# Designing a nanobody against an HTH marR-type domain-containing protein

Target sequence: MNENRETLILDLSASFRKMIRLLQNDINTRFSEHMPYNEFSVLRALFLRSPQMASQIASEVNVTSSHITAVTDRLVRKGFVERKRSNSDRRIVYLEITENGREVTEKLEAVRKEYYKEKFKGWSDQEIEMVLELFGRVL

Starting nanobody, numbered sequentially along the chain: EVQLVESGGGLVQAGGSLRLSCAASGSIFGIELAGWYRQAPGKQRVVVASIYSSGLKIYSNSVKGRFTISRDNAKNTVYLQMNSLKPEDTAVYYCWLLTALGQLYWGQGTQVTVSS

Here is the predicted structure of the unmutated complex.
Amino acid sequence: MNENRETLILDLSASFRKMIRLLQNDINTRFSEHMPYNEFSVLRALFLRSPQMASQIASEVNVTSSHITAVTDRLVRKGFVERKRSNSDRRIVYLEITENGREVTEKLEAVRKEYYKEKFKGWSDQEIEMVLELFGRVL
Amino acid sequence: EVQLVESGGGLVQAGGSLRLSCAASGSIFGIELAGWYRQAPGKQRVVVASIYSSGLKIYSNSVKGRFTISRDNAKNTVYLQMNSLKPEDTAVYYCWLLTALGQLYWGQGTQVTVSS
């Protein structure tokens, strides 16, 4: 591998790192008017599959049990999540998203989708397809 | 606990076909992206194929036209149809998947051996 190719590969790596941080920061900023992103992560997990135990969610979003409890308390207070006790084992408590929780989740998903549309609006369909093909060669 | 279970590997003569299956046991949050890689002993892993939730499929050049990746969302299962097999396809085949929550899982692999 010659030095010019090595330089291009290192530039590509730097570009990936910058892009990930930029996208995360931009999404967090747009969500801040509604809820912190860490609360949204828990709510989104329940939107995709509800009901669930808090431990299942904590594992899937990689957070501690004390963090998930604090976030869950806030979501319950806001009316987005309910706690329910298992009929078969009353020691087990499940979290279930409410209709209001589904509505706010859909709103925030729309905010995220519109952000990506705007961010990449200058890319042609062919360019997007090319990037997907190139990523597929190394995934 | 999520586990990926591969099946369908085995011994086959050159020119033959195999269909690999990869089923996710347990609860997952949907599959955004899934795929297969393979690894021969003492060599680095080699990408085989991937499939997006949209149905977009990407293949390595060495398998294009011979292999087909597909998925069954209701069963949380990913398939690899391998036709026109060659001895160079001999490897352990591993499936992997990326969930809608960003978790990556992979299986323990299934052996495919193609004899001449």
């Amino acid at each position: 591998m010659n030095e010019n190719r090595e330089t291009l590969i290192l530039d590509l790596s730097a570009s990936f790192r910058k892009m990930i941080r930029l996208l995360q920061n931009d999404i967090n900023t747009r969500f801040s008017e509604h809820m912190p992103y860490n609360e949204f992560s828990v709510l989104r997990a329940l939107f995709l599959r509800s009901p669930q135990m808090a431990s299942q969610i904590a594992s899937e979003v990689n957070v501690t049990s004390s963090h998930i409890t604090a976030v869950t308390d806030r979501l319950v207070r806001k009316g987005f999540v309910e706690r329910k006790r298992s009929n078969s084992d009353r020691r087990i408590v499940y979290l279930e998203i409410t209709e209001n929780g589904r509505e706010v989740t859909e709103k925030l998903e729309a905010v995220r989708k519109e952000y990506y549309k705007e961010k990449f609006k200058g890319w042609s369909d062919q360019e997007i397809e090319m990037v997907l093909e190139l990523f597929g060669r190394v995934l | 606990e999520v586990q990926l279970v591969e099946s369908g590997g085995g011994l086959v003569q050159a020119g033959g076909s195999l269909r690999l299956s990869c089923a996710a046991s347990g609860s997952i949050f949907g599959i955004e992206l899934a795929g297969w890689y393979r690894q021969a002993p003492g060599k680095q892993r080699v990408v085989v194929a991937s499939i997006y939730s949209s149905g977009l499929k990407i293949y390595s050049n060495s398998v294009k036209g011979r292999f087909t990746i597909s998925r069954d969302n209701a069963k949380n299962t990913v398939y690899l149809q391998m036709n026109s097999l060659k001895p160079e396809d001999t490897a352990v085949y591993y499936c992997w998947l990326l969930t809608a929550l960003g978790q990556l899982y992979w299986g323990q692999g299934t052996q495919v051996t193609v004899s001449s």

All structures and binding effects described here are computed predictions, not measurements.

## Round 1: glutamate 32 to tyrosine, isoleucine 58 to arginine, leucine 101 to aspartate

The binder's Glu32 (CDR1) grazes target Arg44, Ile58 (CDR2) rests on target Glu133 and Gly136, and Leu101 (CDR3) on target Ala45 and Leu48. The variant scores far below the starting design, which remains the template. No reliable pose emerges. Putting charges at two hydrophobic contacts may be responsible, though no replacement is tested alone.

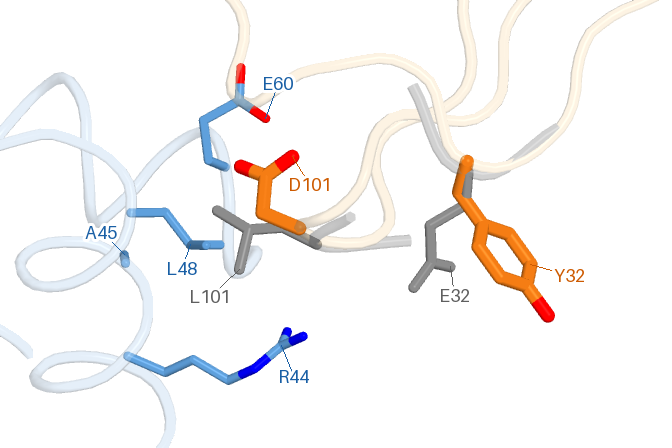
Replacements at 101 and 32, overlaid on the earlier pose near target Arg44, Ala45, Leu48 and Glu60, with old side chains gray, new ones orange and target residues blue. In every panel, a dashed line is a polar contact in that particular model; the text counts only contacts that most of the models share.

## Round 2: phenylalanine 29 to serine, leucine 56 to lysine

In CDR1, Phe29 spreads across target Ala45, Leu48, Arg49, Gln52 and Glu60; in CDR2, Leu56 meets target Leu132. The pair is predicted to be strongly deleterious and is dropped. Without a trustworthy pose, either lost hydrophobic side chain could be the cause.

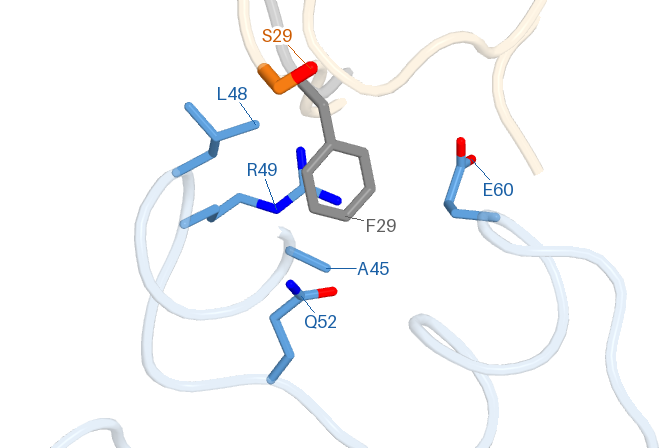
Phenylalanine 29 to serine, overlaid on the earlier pose near target Leu48, Arg49 and Glu60.

## Round 3: phenylalanine 29 to serine

The same broadly contacting ring is now replaced alone. This is computed to be favorable, giving a new template. Ser29 still touches target Leu48 and hydrogen-bonds to target Glu60 through both backbone and side chain, so a small donor seems to suit this acidic neighbor. By inference, round 2 suffered from placing lysine beside the target's nonpolar Leu132.

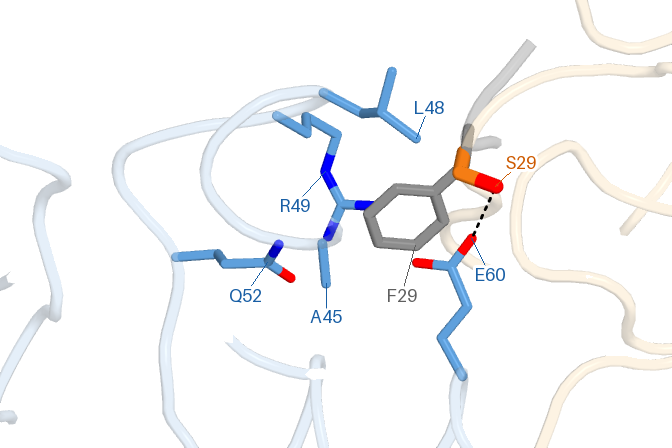
Phenylalanine 29 to serine beside target Leu48, Arg49 and Glu60.

## Round 4: isoleucine 28 to leucine, serine 29 to arginine

The binder's Ile28 only brushes target Arg49 and Glu60, while Ser29 bonds to the latter. The modelled interaction gets weaker, and the template stands. Leu28 makes no lasting contact, and Arg29 lies against target Leu48 and Arg49 instead of pairing with Glu60. The lost hydrogen bonds may contribute.

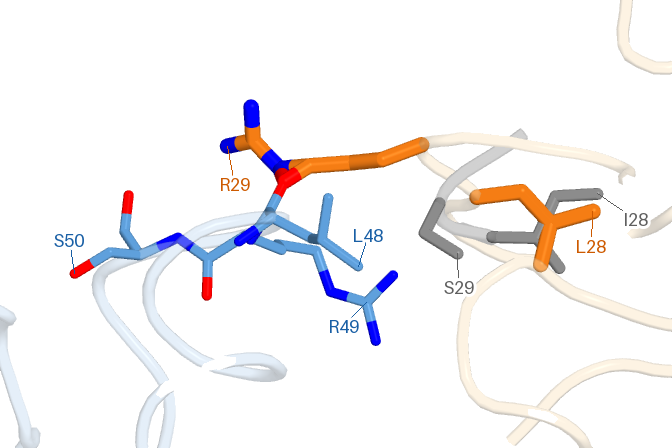
Replacements at 29 and 28 near target Leu48 and Arg49, with the old binder overlaid on the new pose.

## Round 5: isoleucine 28 to valine, isoleucine 58 to valine, threonine 99 to serine

Binder residues Ile28 and Thr99 (CDR3) skim target Glu60, and Ile58 covers target Glu133 and Gly136. The variant outperforms the template in silico and succeeds it. The shorter side chains keep similar contacts, while the binder's Tyr52 gains a hydrogen bond to the backbone of target Leu132. Trimming may let CDR2 settle better, but no single replacement can be credited.

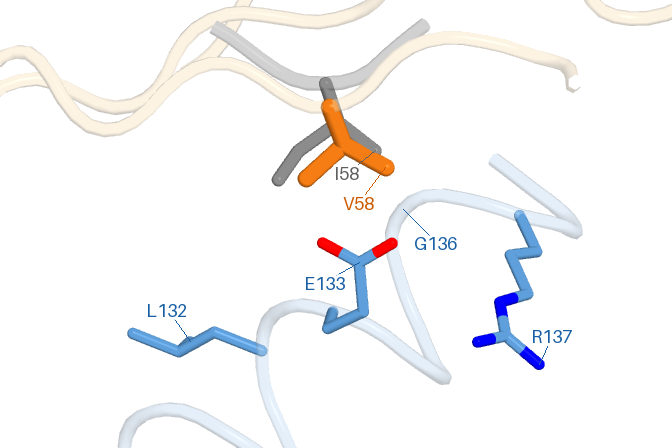
Isoleucine 58 to valine beside target Glu133 and Gly136.

## Round 6: valine 28 to isoleucine, serine 29 to phenylalanine, serine 99 to threonine

The template's Val28 and Ser99 lightly touch target Glu60, Ser29's bonding partner. These reversions score below the template and are discarded. Phe29 regains its broad footprint but lacks serine's hydrogen bonds, echoing round 3: more contact need not be better.

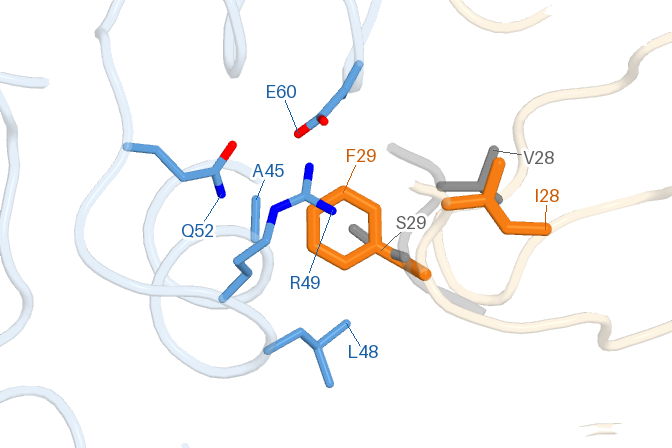
Replacements at 29 and 28 near target Leu48, Arg49 and Glu60.

## Round 7: tyrosine 52 to asparagine

In CDR2, Tyr52 both leans on target Leu132 and bonds to its backbone. The replacement is predicted to be highly deleterious, so tyrosine stays. Asn52 keeps no stable contact, probably because it lacks the ring's reach and nonpolar surface.

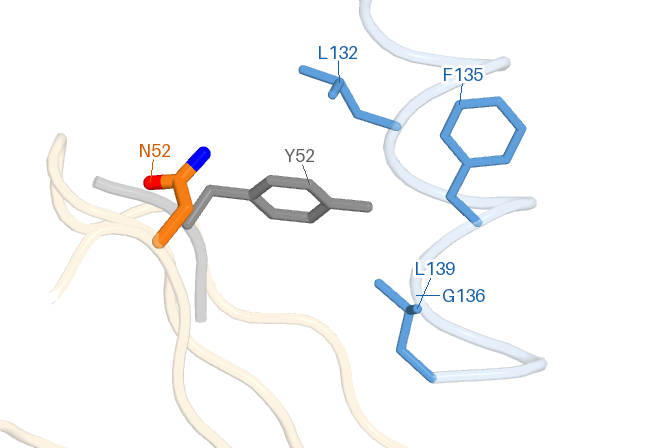
Tyrosine 52 to asparagine near target Leu132 and Gly136.

## Round 8: serine 27 to aspartate, serine 29 to valine, serine 50 to tryptophan

The binder's Ser27 (CDR1) contacts target Arg49, Ser29 holds target Glu60, and Ser50 (CDR2) grazes target Gly136. The modelled interaction gets much weaker, leaving the template unchanged. Asp27 makes a backbone hydrogen bond to Arg49, but Val29 loses the Glu60 bonds. Trp50 reaches target Gly136 and Leu139, while the binder's Trp96 loses Leu139, suggesting crowding.

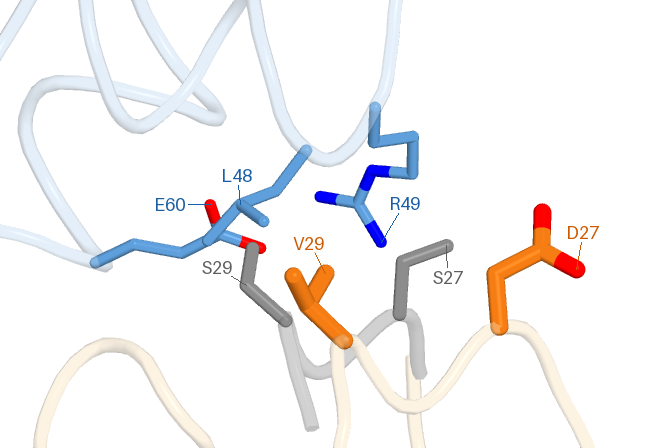
Replacements at 29 and 27 near target Leu48, Arg49 and Glu60.

## Round 9: serine 29 to asparagine, leucine 56 to aspartate, leucine 101 to aspartate

Besides the binder's Ser29, this round alters Leu56, which meets target Leu132, and Leu101, now against target Arg44, Ala45, Leu48 and Glu60. The combination underperforms badly in silico and is set aside. No dependable pose is found. As in rounds 1 and 2, charge replacing an interface leucine is a plausible cause.

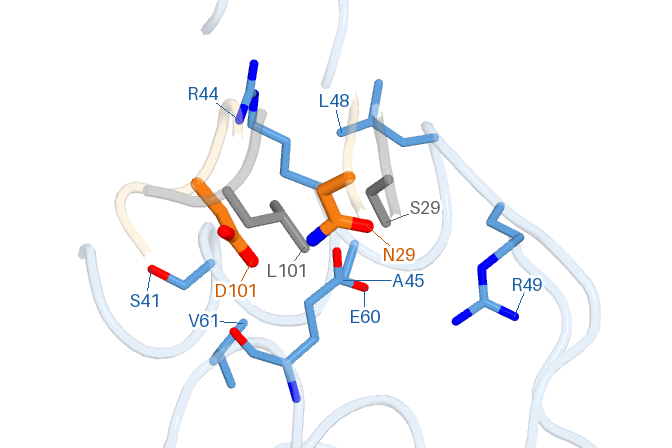
Replacements at 101 and 29, overlaid on the earlier pose near target Arg44, Ala45, Leu48 and Glu60.

## Round 10: serine 29 to phenylalanine, valine 58 to isoleucine, serine 99 to threonine

The template's Ser29 and Ser99 face target Glu60, and Val58 sits on target Glu133 and Gly136. Restoring the original residues is computed to be unfavorable, so the template holds. The hydrogen bonds of binder residues 29 and 52 disappear, apparently outweighing a salt bridge from framework Lys64 to target Glu133.

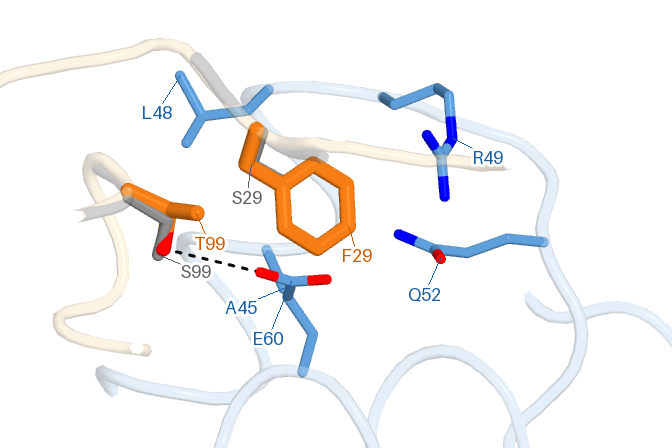
Replacements at 29 and 99 near target Leu48, Arg49 and Glu60.

## Round 11: tryptophan 96 to arginine

Trp96, at the base of CDR3, lies against the target's last residue, Leu139. Arginine scores below the template and is not kept. It touches Leu139 and bonds to its backbone, but framework Val47 loses target Val138, and binder Leu101 loses target Arg44. The rigid ring may support the surrounding fit better.

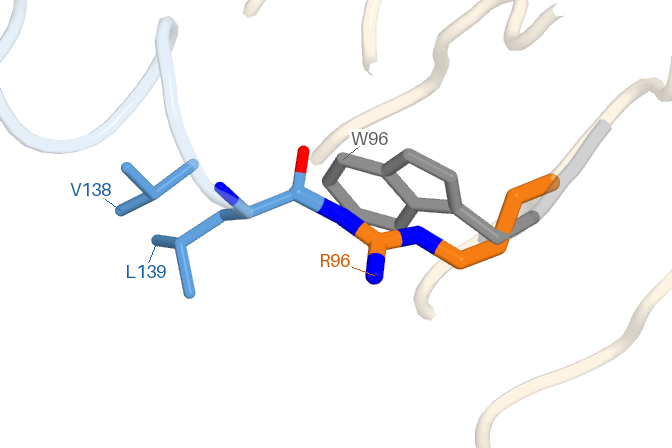
Tryptophan 96 to arginine beside target Val138 and Leu139.

## Round 12: valine 28 to isoleucine, serine 50 to threonine

The binder's Val28 and Ser50 barely reach target Glu60 and Gly136, respectively. The pair is predicted to be beneficial and is carried forward. Ile28 remains peripheral, whereas Thr50 rests on Gly136 and bonds to its backbone. Glycine leaves room for a neighbor, so threonine's added bulk is the likelier contributor.

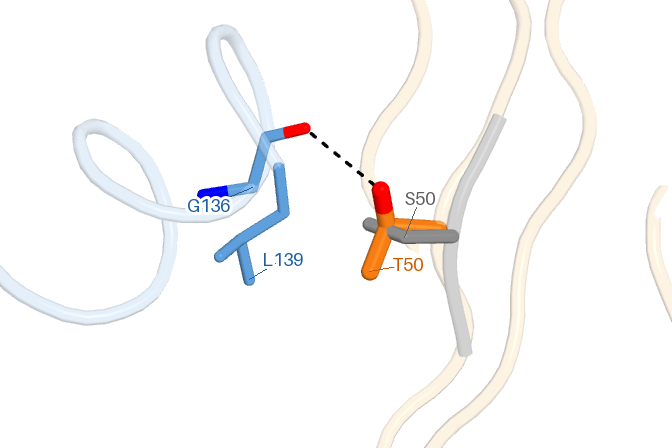
Serine 50 to threonine beside target Gly136 and Leu139.

## Round 13: isoleucine 28 to tyrosine, serine 99 to glutamate

The binder's Ile28 skims target Arg49 and Glu60, and Ser99 skims Glu60. The variant scores far below the template, which is retained. Both new side chains merely brush Arg49, and binder Ser29 loses its Glu60 bonds. Added bulk or repulsion between the glutamates may disturb the loops.

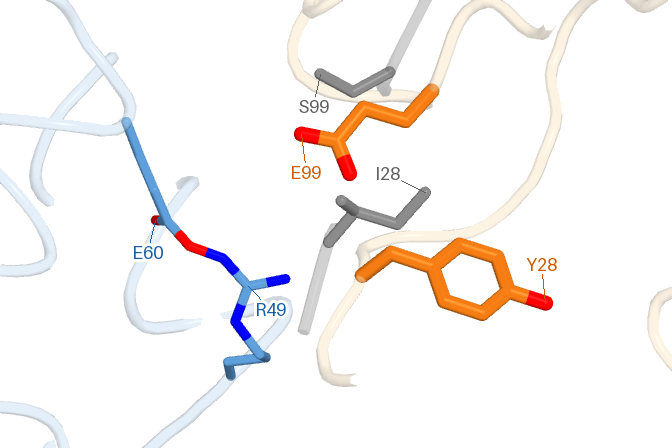
Replacements at 28 and 99 near target Arg49 and Glu60.

## Round 14: serine 27 to tryptophan, threonine 50 to leucine

The template's Ser27 touches target Arg49, and Thr50 bonds to target Gly136. The modelled interaction gets stronger, and this variant becomes the template. Trp27 spans target Leu48, Arg49 and Glu60, while Leu50 covers target Gly136 and Leu139. Together, their nonpolar surfaces seem to more than repay the hydrogen bonds lost at binder positions 29 and 50.

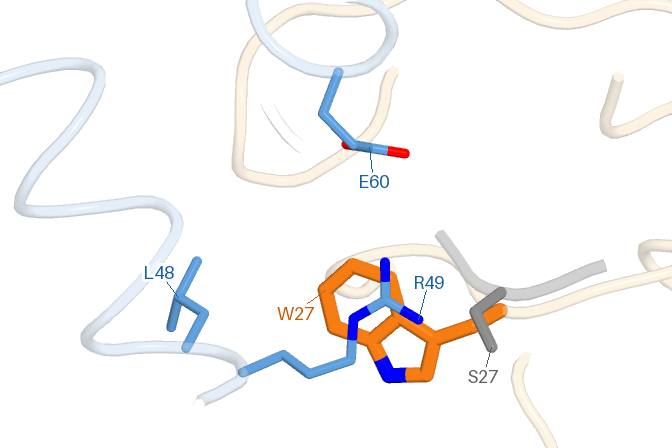
Serine 27 to tryptophan beside target Leu48, Arg49 and Glu60.

## Round 15: tryptophan 27 to glycine, serine 29 to aspartate, tyrosine 105 to leucine

The binder's Trp27 covers target Leu48, Arg49 and Glu60, Ser29 now just grazes Leu48, and Tyr105 (CDR3) has no persistent contact. The set is computed to be very unfavorable and is rejected. Neither Gly27 nor Leu105 engages the target. Asp29 forms a salt bridge with Arg49 but sits close to Glu60; that repulsion and the missing ring probably outweigh it.

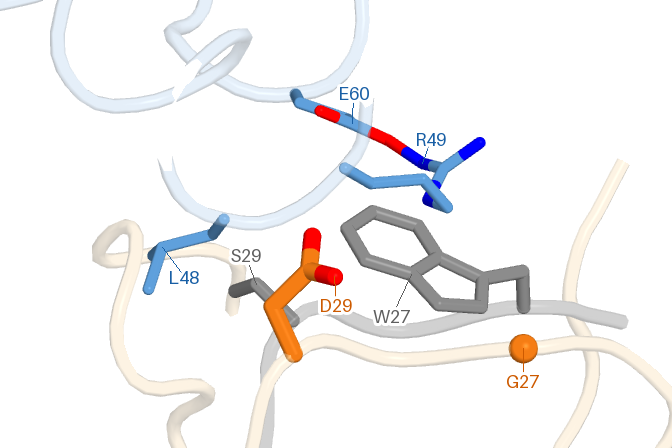
Replacements at 29 and 27 near target Leu48, Arg49 and Glu60.

## The final design

The round 14 template is the best overall, with a confidently modelled interface, and scores far above the start. It differs by Trp27, Ser29, Leu50, Val58 and Ser99.

Final sequence: EVQLVESGGGLVQAGGSLRLSCAASGWISGIELAGWYRQAPGKQRVVVALIYSSGLKVYSNSVKGRFTISRDNAKNTVYLQMNSLKPEDTAVYYCWLLSALGQLYWGQGTQVTVSS

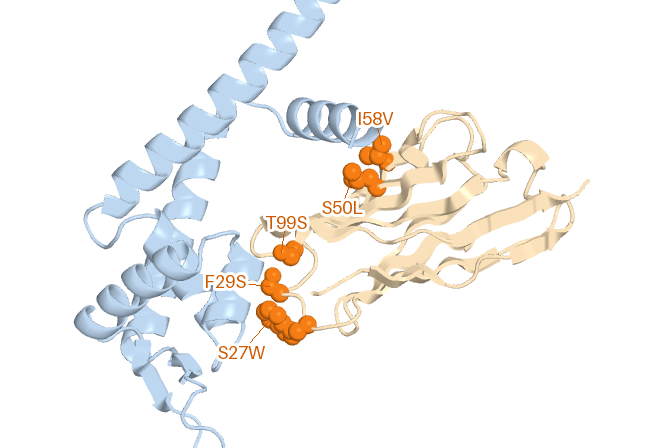
The final complex, with the target pale blue, the binder pale orange and side chains that differ from the start as orange spheres.

## What this target wants from a binder

The predictions favor largely nonpolar coverage of two patches. Around target Arg44, Ala45, Leu48, Arg49 and Glu60, they favor tryptophan at binder position 27, leucine at 101 and small serine at 29, with the backbone of binder Ala100 bonding to Arg44.

Along target Leu132 to Leu139, they favor tyrosine at binder position 52 and tryptophan at 96, each supported by a single replacement. Medium-sized aliphatic residues at 50, 56 and 58 complete this patch, alongside framework Tyr37 and Val47.

The predictions argue against charge at binder positions 56, 58, 96 and 101, acids near target Glu60, and large side chains at 29, although much of that evidence comes from combined replacements. An added salt bridge or hydrogen bond does not appear to make up for lost nonpolar fit.